The binder in this tutorial covers a mostly helical surface of a DUF1919 domain-containing protein from Vibrio, where aromatic and aliphatic side chains lie beside polar and positively charged ones. All structures and outcomes are computed, so read every effect on binding as a prediction.

The target sequence: MPIIISNNCWGAGIYQNLKMQYITPFVGLYILPDDYVKLVKGFERYINAEIIISKVDDYPIGKLDDITIYFLHYSNAEEAKNKFARRMKRLKKELGKRNLLFKFCDVDFTNEDSFELISSFHHHASVHGSAISFSKSQLDIDNNFRVNGIKTPNGVELFNQRYKYLVFFKFIKSLR

The starting binder, a 76-residue minibinder: MSEREKEIRALGREVIEMYKAGELTAEEFAILDVLVTSALTGYKPDPEPSDEVTLSEPERIKLIKQLAEELEKLLQ

Predicted complex (target, then binder):
């Protein structure tokens, strides 16, 4: 089972259905696209950074160095901090023993997809592990899959797109 | 049955055949099974999952066999 580094809820369901503990804090939360690419680029820096979590409105917000993490499914900062710390400890324990799988999805399609940002993601992720991305437009980028109408961090909606299932075998083979 | 559902079911049958042929690891099969099953049934992830216990290797193998049987049943 790879260590999943996701910018939204995608990947959490895999751990849940396998009855497996999360071996990463980077599932079941939300990170804006620019901040997520920073995380991937500086991965070792950010996994060793301190997180500062406060509740601003309806959900906790974390600062991990200079990136912002939205804990959309948490009710309080203490819960978010405890779960993040516990899962980060598991991630660090599993580093070097398991492959890293980076997943990037810009689910807010109010603007054009950033070919440059998605290309940068794949470039930096390839240093550390395997990568998958999702975009609104068809892009000439390996392991990038076009999706329609995804506006929420919901892994089920990502699975509803026809061609993504056909290319998942290519992705899985790349983990070998 | 919609064209989308037919395609998802065809993928599911391919995943099962690859698993039976030994062309997928148990973990690869589990990932593909979750993806196919979620697409067919409208999977609803638990927002507050238990974080307590890792299955032993024998227990995980049994779970994977159960997932394969459930997927085969779903595809009938």
């Amino acid at each position: 089972m790879p260590i999943i580094i996701s910018n939204n809820c995608w990947g959490a369901g895999i751990y849940q259905n396998l009855k497996m503990q999360y071996i990463t804090p980077f599932v079941g939360l939300y990170i804006l696209p620019d901040d997520y690419v920073k995380l991937v680029k500086g991965f070792e820096r950010y996994i060793n950074a301190e997180i500062i979590i406060s509740k601003v409105d309806d959900y906790p917000i974390g600062k991990l160095d200079d990136i912002t993490i939205y804990f959309l499914h948490y009710s309080n900062a203490e819960e978010a901090k405890n779960k993040f710390a516990r899962r980060m400890k598991r991630l660090k324990k599993e580093l070097g023993k398991r492959n890293l799988l980076f997943k990037f999805c810009d689910v807010d399609f109010t603007n054009e997809d950033s070919f440059e940002l998605i290309s940068s993601f794949h470039h930096h992720a390839s240093v550390h592990g395997s990568a998958i991305s999702f975009s609104k437009s068809q892009l000439d980028i390996d392991n990038n899959f076009r999706v329609n109408g995804i506006k929420t961090p919901n892994g089920v909606e990502l699975f509803n797109q026809r061609y993504k299932y056909l290319v998942f075998f290519k992705f899985i083979k790349s983990l070998r | 049955m919609s064209e989308r559902e037919k395609e998802i079911r065809a993928l599911g049958r391919e995943v099962i055949e690859m698993y039976k042929a030994g062309e997928l690891t148990a973990e690869e099969f589990a990932i593909l099974d979750v993806l196919v099953t979620s697409a067919l049934t409208g999977y609803k992830p638990d927002p507050e999952p238990s974080d307590e216990v890792t299955l032993s290797e024998p227990e995980r193998i049994k779970l994977i066999k159960q997932l394969a049987e459930e997927l085969e049943k779903l595809l009938q």

The starting design has no reliably modelled position on the target. Each mutant adds substitutions to the binder that is the best design so far, and is compared with it.

What happens with L35->F/D51->Y, which puts rings in the binder's second helix and in a loop?

Result: predicted binding is essentially unchanged. Neither version docks convincingly, so there are no contacts to interpret, and the starting design stays.

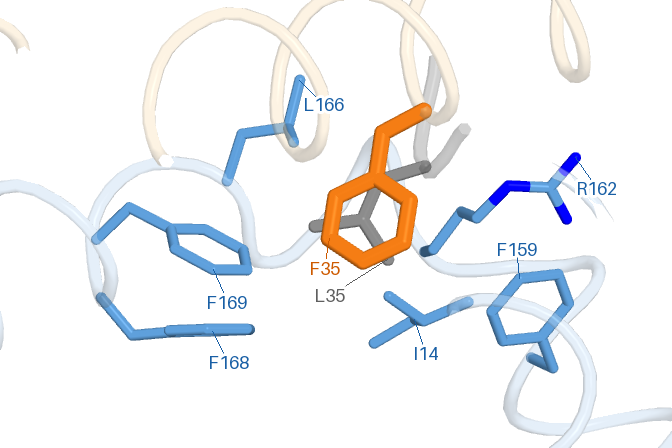
L35->F near target I14, F159 and F168, with the old side chain gray, the new one orange and target residues blue. The close-ups each come from a single predicted structure, whose polar contacts are dashed; the text counts only contacts that most of the models share.

How does P49->Y/L63->Y fare, with tyrosines in the loop and third helix?

Result: the modelled interface improves, and this becomes the best design so far. A credible pose appears. Binder Y49 lies against target Q16 and Y22 and hydrogen-bonds to the M20 backbone, while binder Y63 meets target K19 and bonds to the N17 backbone. Tyrosine's pairing of ring and hydroxyl may suit this partly polar patch.

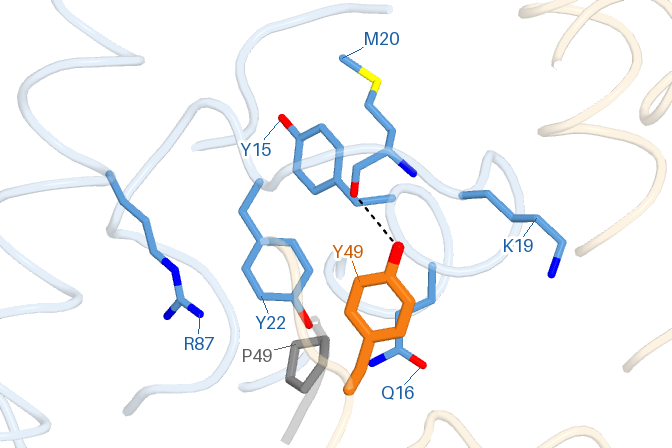
P49->Y beside target Q16, M20 and Y22.

What does D51->E/Y63->M do?

Result: predicted affinity holds about level, and the mutant is set aside. Binder E51 keeps the aspartate's salt bridges to target R87 and R90. Binder M63 trades the hydrogen bond to target N17 for packing on L18, perhaps offsetting the loss. Binder A30 and E52 also lose their bonds to target N17 and R86, respectively.

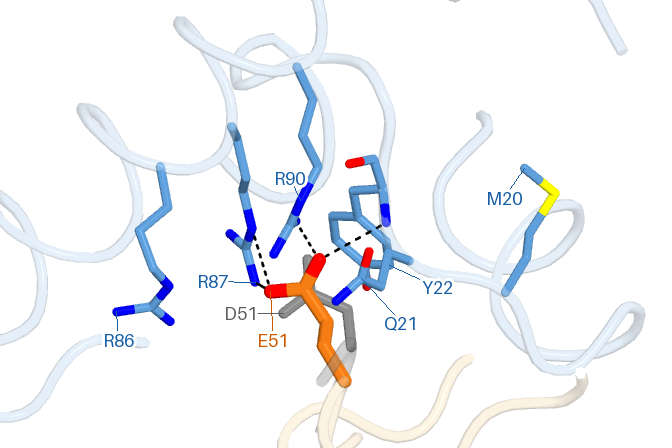
D51->E with target Y22, R87 and R90.

Does L11->F/A30->G, in the first and second helices, change the picture?

Result: predicted affinity rises sharply, and both substitutions carry forward. Binder F11 keeps the leucine's contact with target L166 and adds F169. Binder G30 stops touching target L18 but retains its backbone bond to N17. A broader hydrophobic contact, a closer approach allowed by glycine, or both could be responsible.

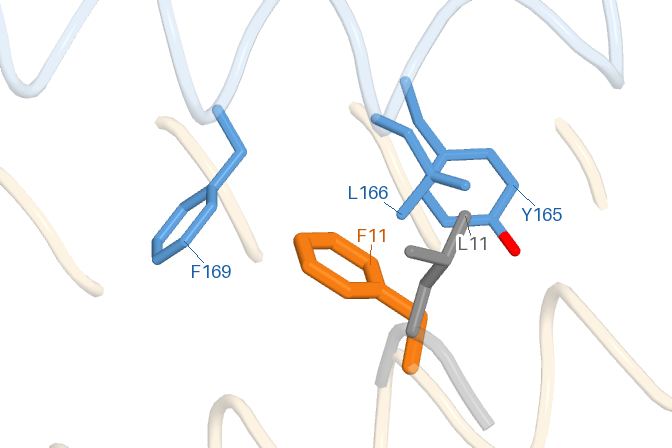
L11->F with target Y165, L166 and F169.

What follows from L35->R/S38->G in the second helix?

Result: the modelled interface deteriorates badly, and the pair is dropped. Binder L35 and S38 both rested on target F159, and neither replacement does. Binder R35 still meets target F168, probably an uncomfortable place for a charge, while binder G38 only grazes target V156 and may loosen the helix.

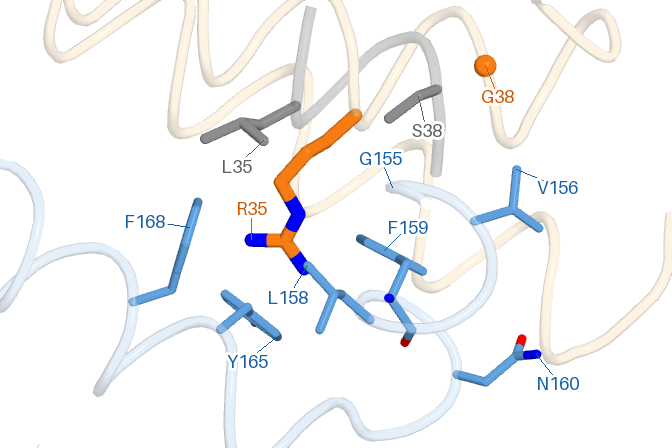
L35->R/S38->G near target V156, F159 and F168.

How about V34->Y/L35->F in the same helix?

Result: the mutant is predicted to bind more tightly and becomes the best design so far. Binder Y34 keeps target I14 and N17, exchanging F159 for G13, where the absent side chain leaves room for a ring. Binder F35 keeps target F168 and exchanges F159 for I14. L35->F showed no benefit earlier, but that design lacked a dependable pose.

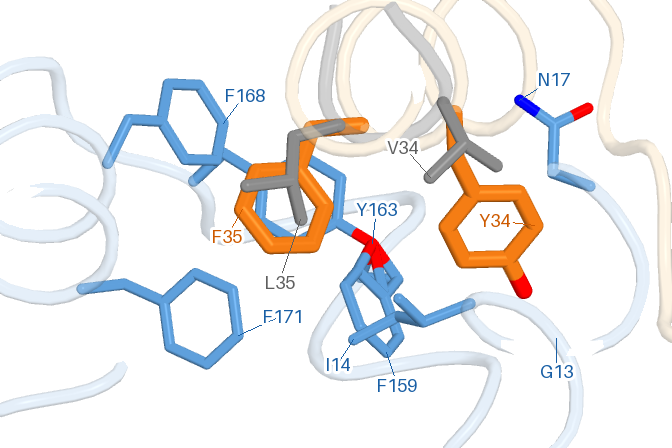
V34->Y/L35->F among target G13, I14, N17 and F168.

What comes of F35->H/D46->Y, in the second helix and loop?

Result: predicted binding is greatly reduced, so neither is kept. Binder H35 retains target I14 and F168, adds F159 and hydrogen-bonds to W10, but burying a polar ring may be costly. Binder Y46 gives up a backbone bond to target Q16 for packing on Q16 and G13, while binder P45 loses G13.

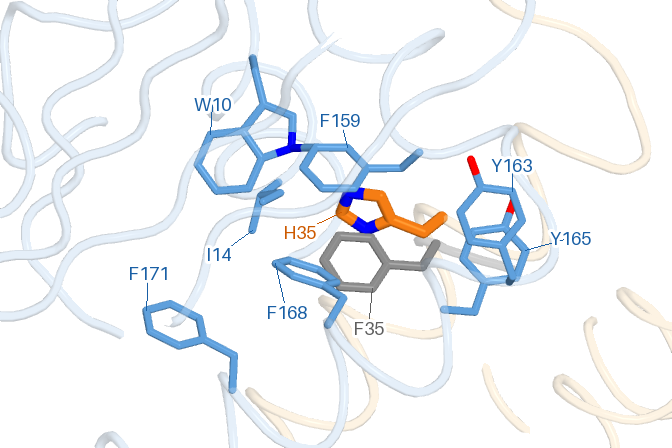
F35->H with target W10, I14, F159 and F168.

Where does Y34->Q/A39->L lead?

Result: the mutant underperforms in silico and is discarded. Binder Q34 keeps target G13 and N17 but loses I14. Binder L39 settles against target V156 and F159, where alanine hardly reached F159. That gain may not repay the lost ring, or leucine may crowd the site.

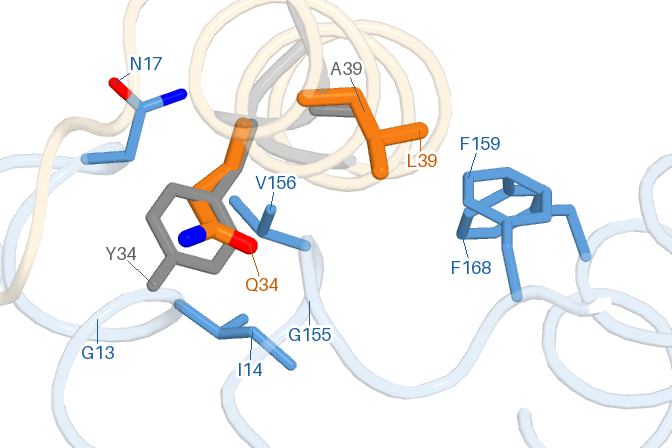
Y34->Q/A39->L near target G13, I14, V156 and F159.

What is the effect of Y34->V/L67->K, in the second and third helices?

Result: predicted affinity falls steeply, and the best design so far stands. Binder V34 returns to target F159 and leaves G13. Binder K67 hydrogen-bonds to target N17, which leucine only brushed. New contacts appear elsewhere too, so contacts alone explain little. Losing the ring, or a leucine that may support the binder's fold, could matter more.

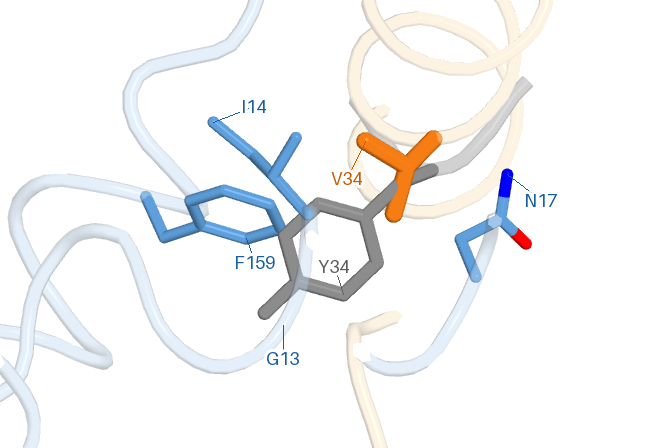
Y34->V with target G13, I14, N17 and F159.

How does the second helix take E27->D/I31->T?

Result: predicted binding is improved, and both substitutions are retained. Binder D27 packs and bonds with target M1 as glutamate did. Binder T31 keeps target F171 but exchanges M1 and I172 for I14 and L175. Binder E28 gains target R176, and binder A39 gains target V156, suggesting that shorter side chains let the helix reseat.

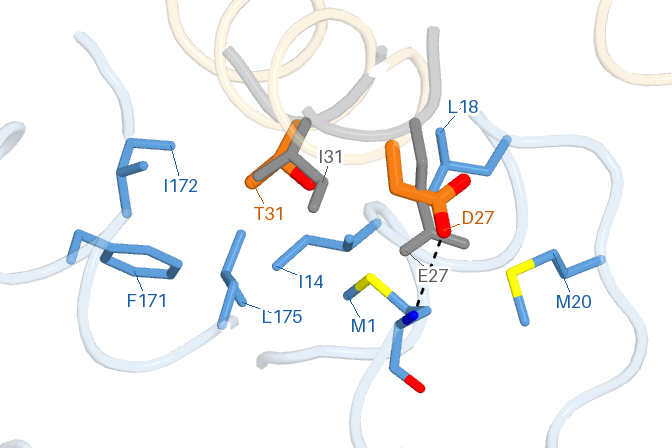
E27->D/I31->T with target M1, I14, F171 and L175.

What does L32->A/F35->Y bring?

Result: the mutant is predicted to bind more weakly and is not kept. Binder A32 still touches target F168 but cannot reach I172. Binder Y35 hydrogen-bonds to target W10 and gains N154, yet loses F171, and binder E14 stops packing on target Y165. The new bond apparently fails to make up for thinner hydrophobic packing.

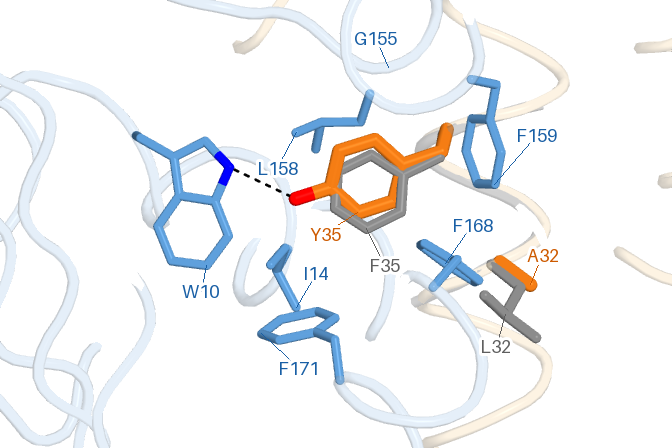
L32->A/F35->Y among target W10, I14, F168 and F171.

Does R4->S/Y63->N, in the first and third helices, make a difference?

Result: the modelled interface deteriorates, and both are dropped. Binder S4 scarcely reaches target V156, against which arginine lay. Binder N63 preserves the bond to the target N17 backbone and the K19 contact, but loses packing on N17 and L18. Since methionine was tolerated earlier, bulk may count more here than that bond.

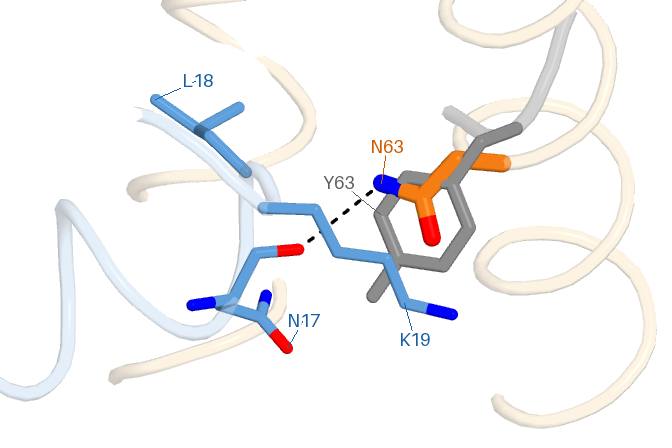
Y63->N beside target N17, L18 and K19.

What about I8->W/E52->Q, in the first helix and loop?

Result: predicted affinity falls, leaving the best design so far in place. Binder W8 adds target F168 to the isoleucine's F159 contact, but binder E14 and A39 lose packing on target Y165 and G155, respectively. Neutral binder Q52 touches target R86 without the salt bridge. Crowding or the lost charge could explain the decline.

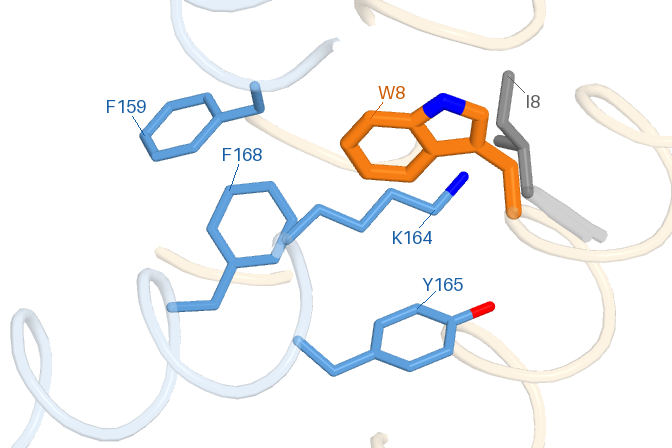
I8->W with target F159, Y165 and F168.

What happens when D27->E/D51->E lengthens two acidic side chains?

Result: predicted binding is reduced, and the aspartates stay. Position 27 keeps its contacts with target M1. Binder E51 adds a salt bridge to target R86 but loses backbone bonds to Q21 and R90, while binder E52 loses R86. The neighbors may compete for that arginine, although the earlier mutant containing D51->E came out level.

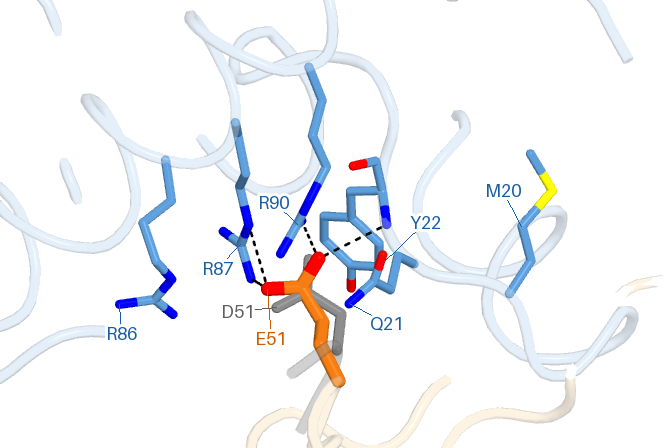
D51->E with target Q21, R86, R87 and R90.

How does the loop respond to D46->F/Y49->K?

Result: the mutant underperforms in silico and is set aside. Binder F46 packs against target Q16 but loses the backbone bond to it. Binder K49 abandons the tyrosine's contacts with target Q16, M20 and Y22 and merely skims K83, a like charge. The loop probably loses anchorage, as binder P45 also leaves target G13.

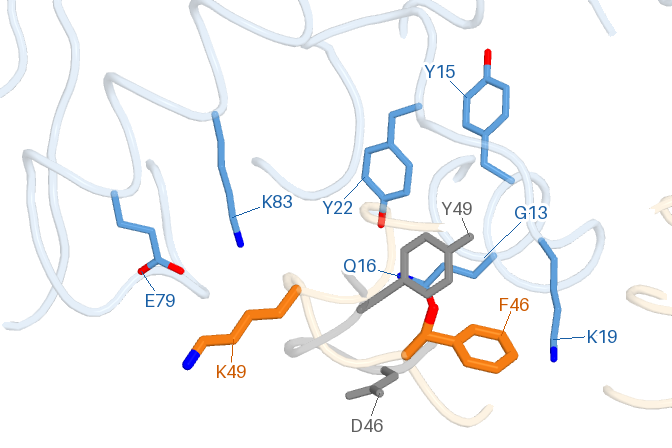
D46->F/Y49->K near target Q16, Y22 and K83.

What results from E28->R/E52->L, in the second helix and loop?

Result: the mutant is predicted to bind more weakly, and neither substitution survives. Binder R28 bonds to the backbone of target I172 and L175 but forfeits the salt bridge to R176. Binder L52 touches target R86 without pairing with its charge. These arginines seem to prefer acidic partners.

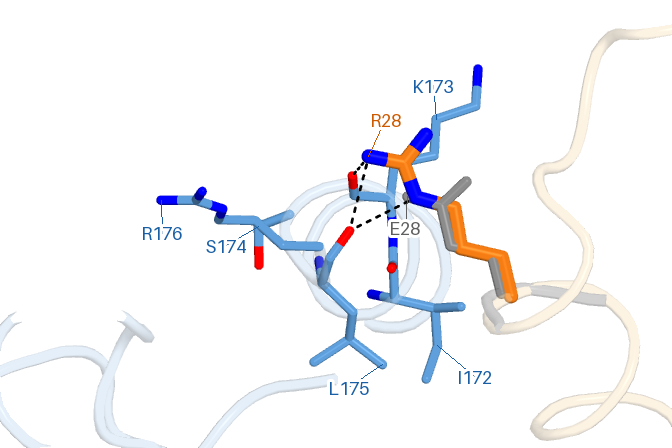
E28->R beside target I172, L175 and R176.

And how does R4->S/Y34->T fare?

Result: predicted affinity falls, so the pair is discarded. Binder S4 again only grazes target V156. Binder T34 keeps target I14 and N17, even hydrogen-bonding to N17, but loses G13. Binder D27 and T31 also lose contacts, which suggests a shifted helix. Either shortening could be the cause.

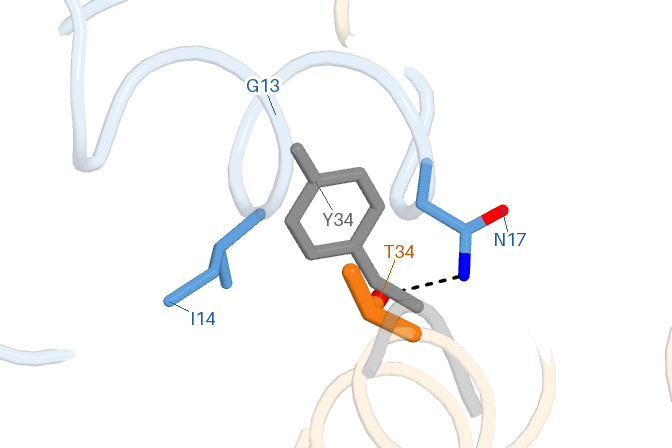
Y34->T with target G13, I14 and N17.

The best design overall combines L11->F/E27->D/A30->G/I31->T/V34->Y/L35->F/P49->Y/L63->Y. It has a confidently modelled interface and far outperforms the start in silico.

Its sequence: MSEREKEIRAFGREVIEMYKAGELTADEFGTLDYFVTSALTGYKPDPEYSDEVTLSEPERIKYIKQLAEELEKLLQ

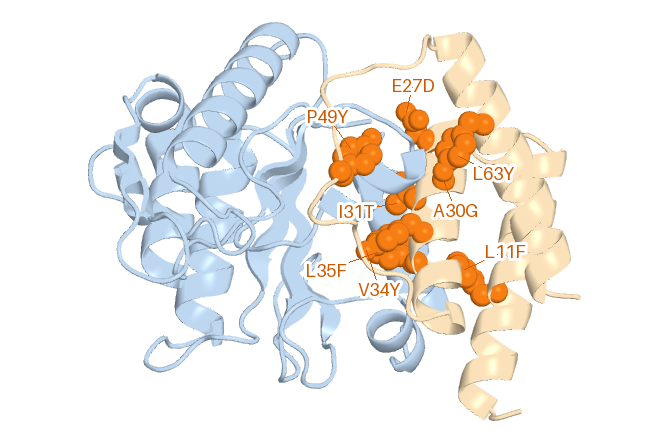
The final complex, with the target pale blue, the binder pale orange and side chains that differ from the start as orange spheres.

Because substitutions came in pairs, individual preferences remain inferences. The predictions favor a nonpolar ring at binder position 35, among target W10, I14, L158, F168 and F171, and tyrosine at binder 34, across target G13, I14 and N17. Around these, they favor binder L32 against target F168 and I172, small residues at binder 30 and 31, and binder F11, which in the final model lies on target F159, Y165 and F168.

Toward the edges, the models favor binder Y49 against target Q16 and Y22, a bulky residue at binder 63 beside target L18 and K19, and acids at binder 28, 51 and 52 facing target R176, R87 with R90, and R86, respectively. They disfavor polar or charged residues at binder 35, smaller side chains at 34, replacing D46 with a ring, and removing the acids that pair with the target's arginines, even when a new hydrogen bond comes in exchange.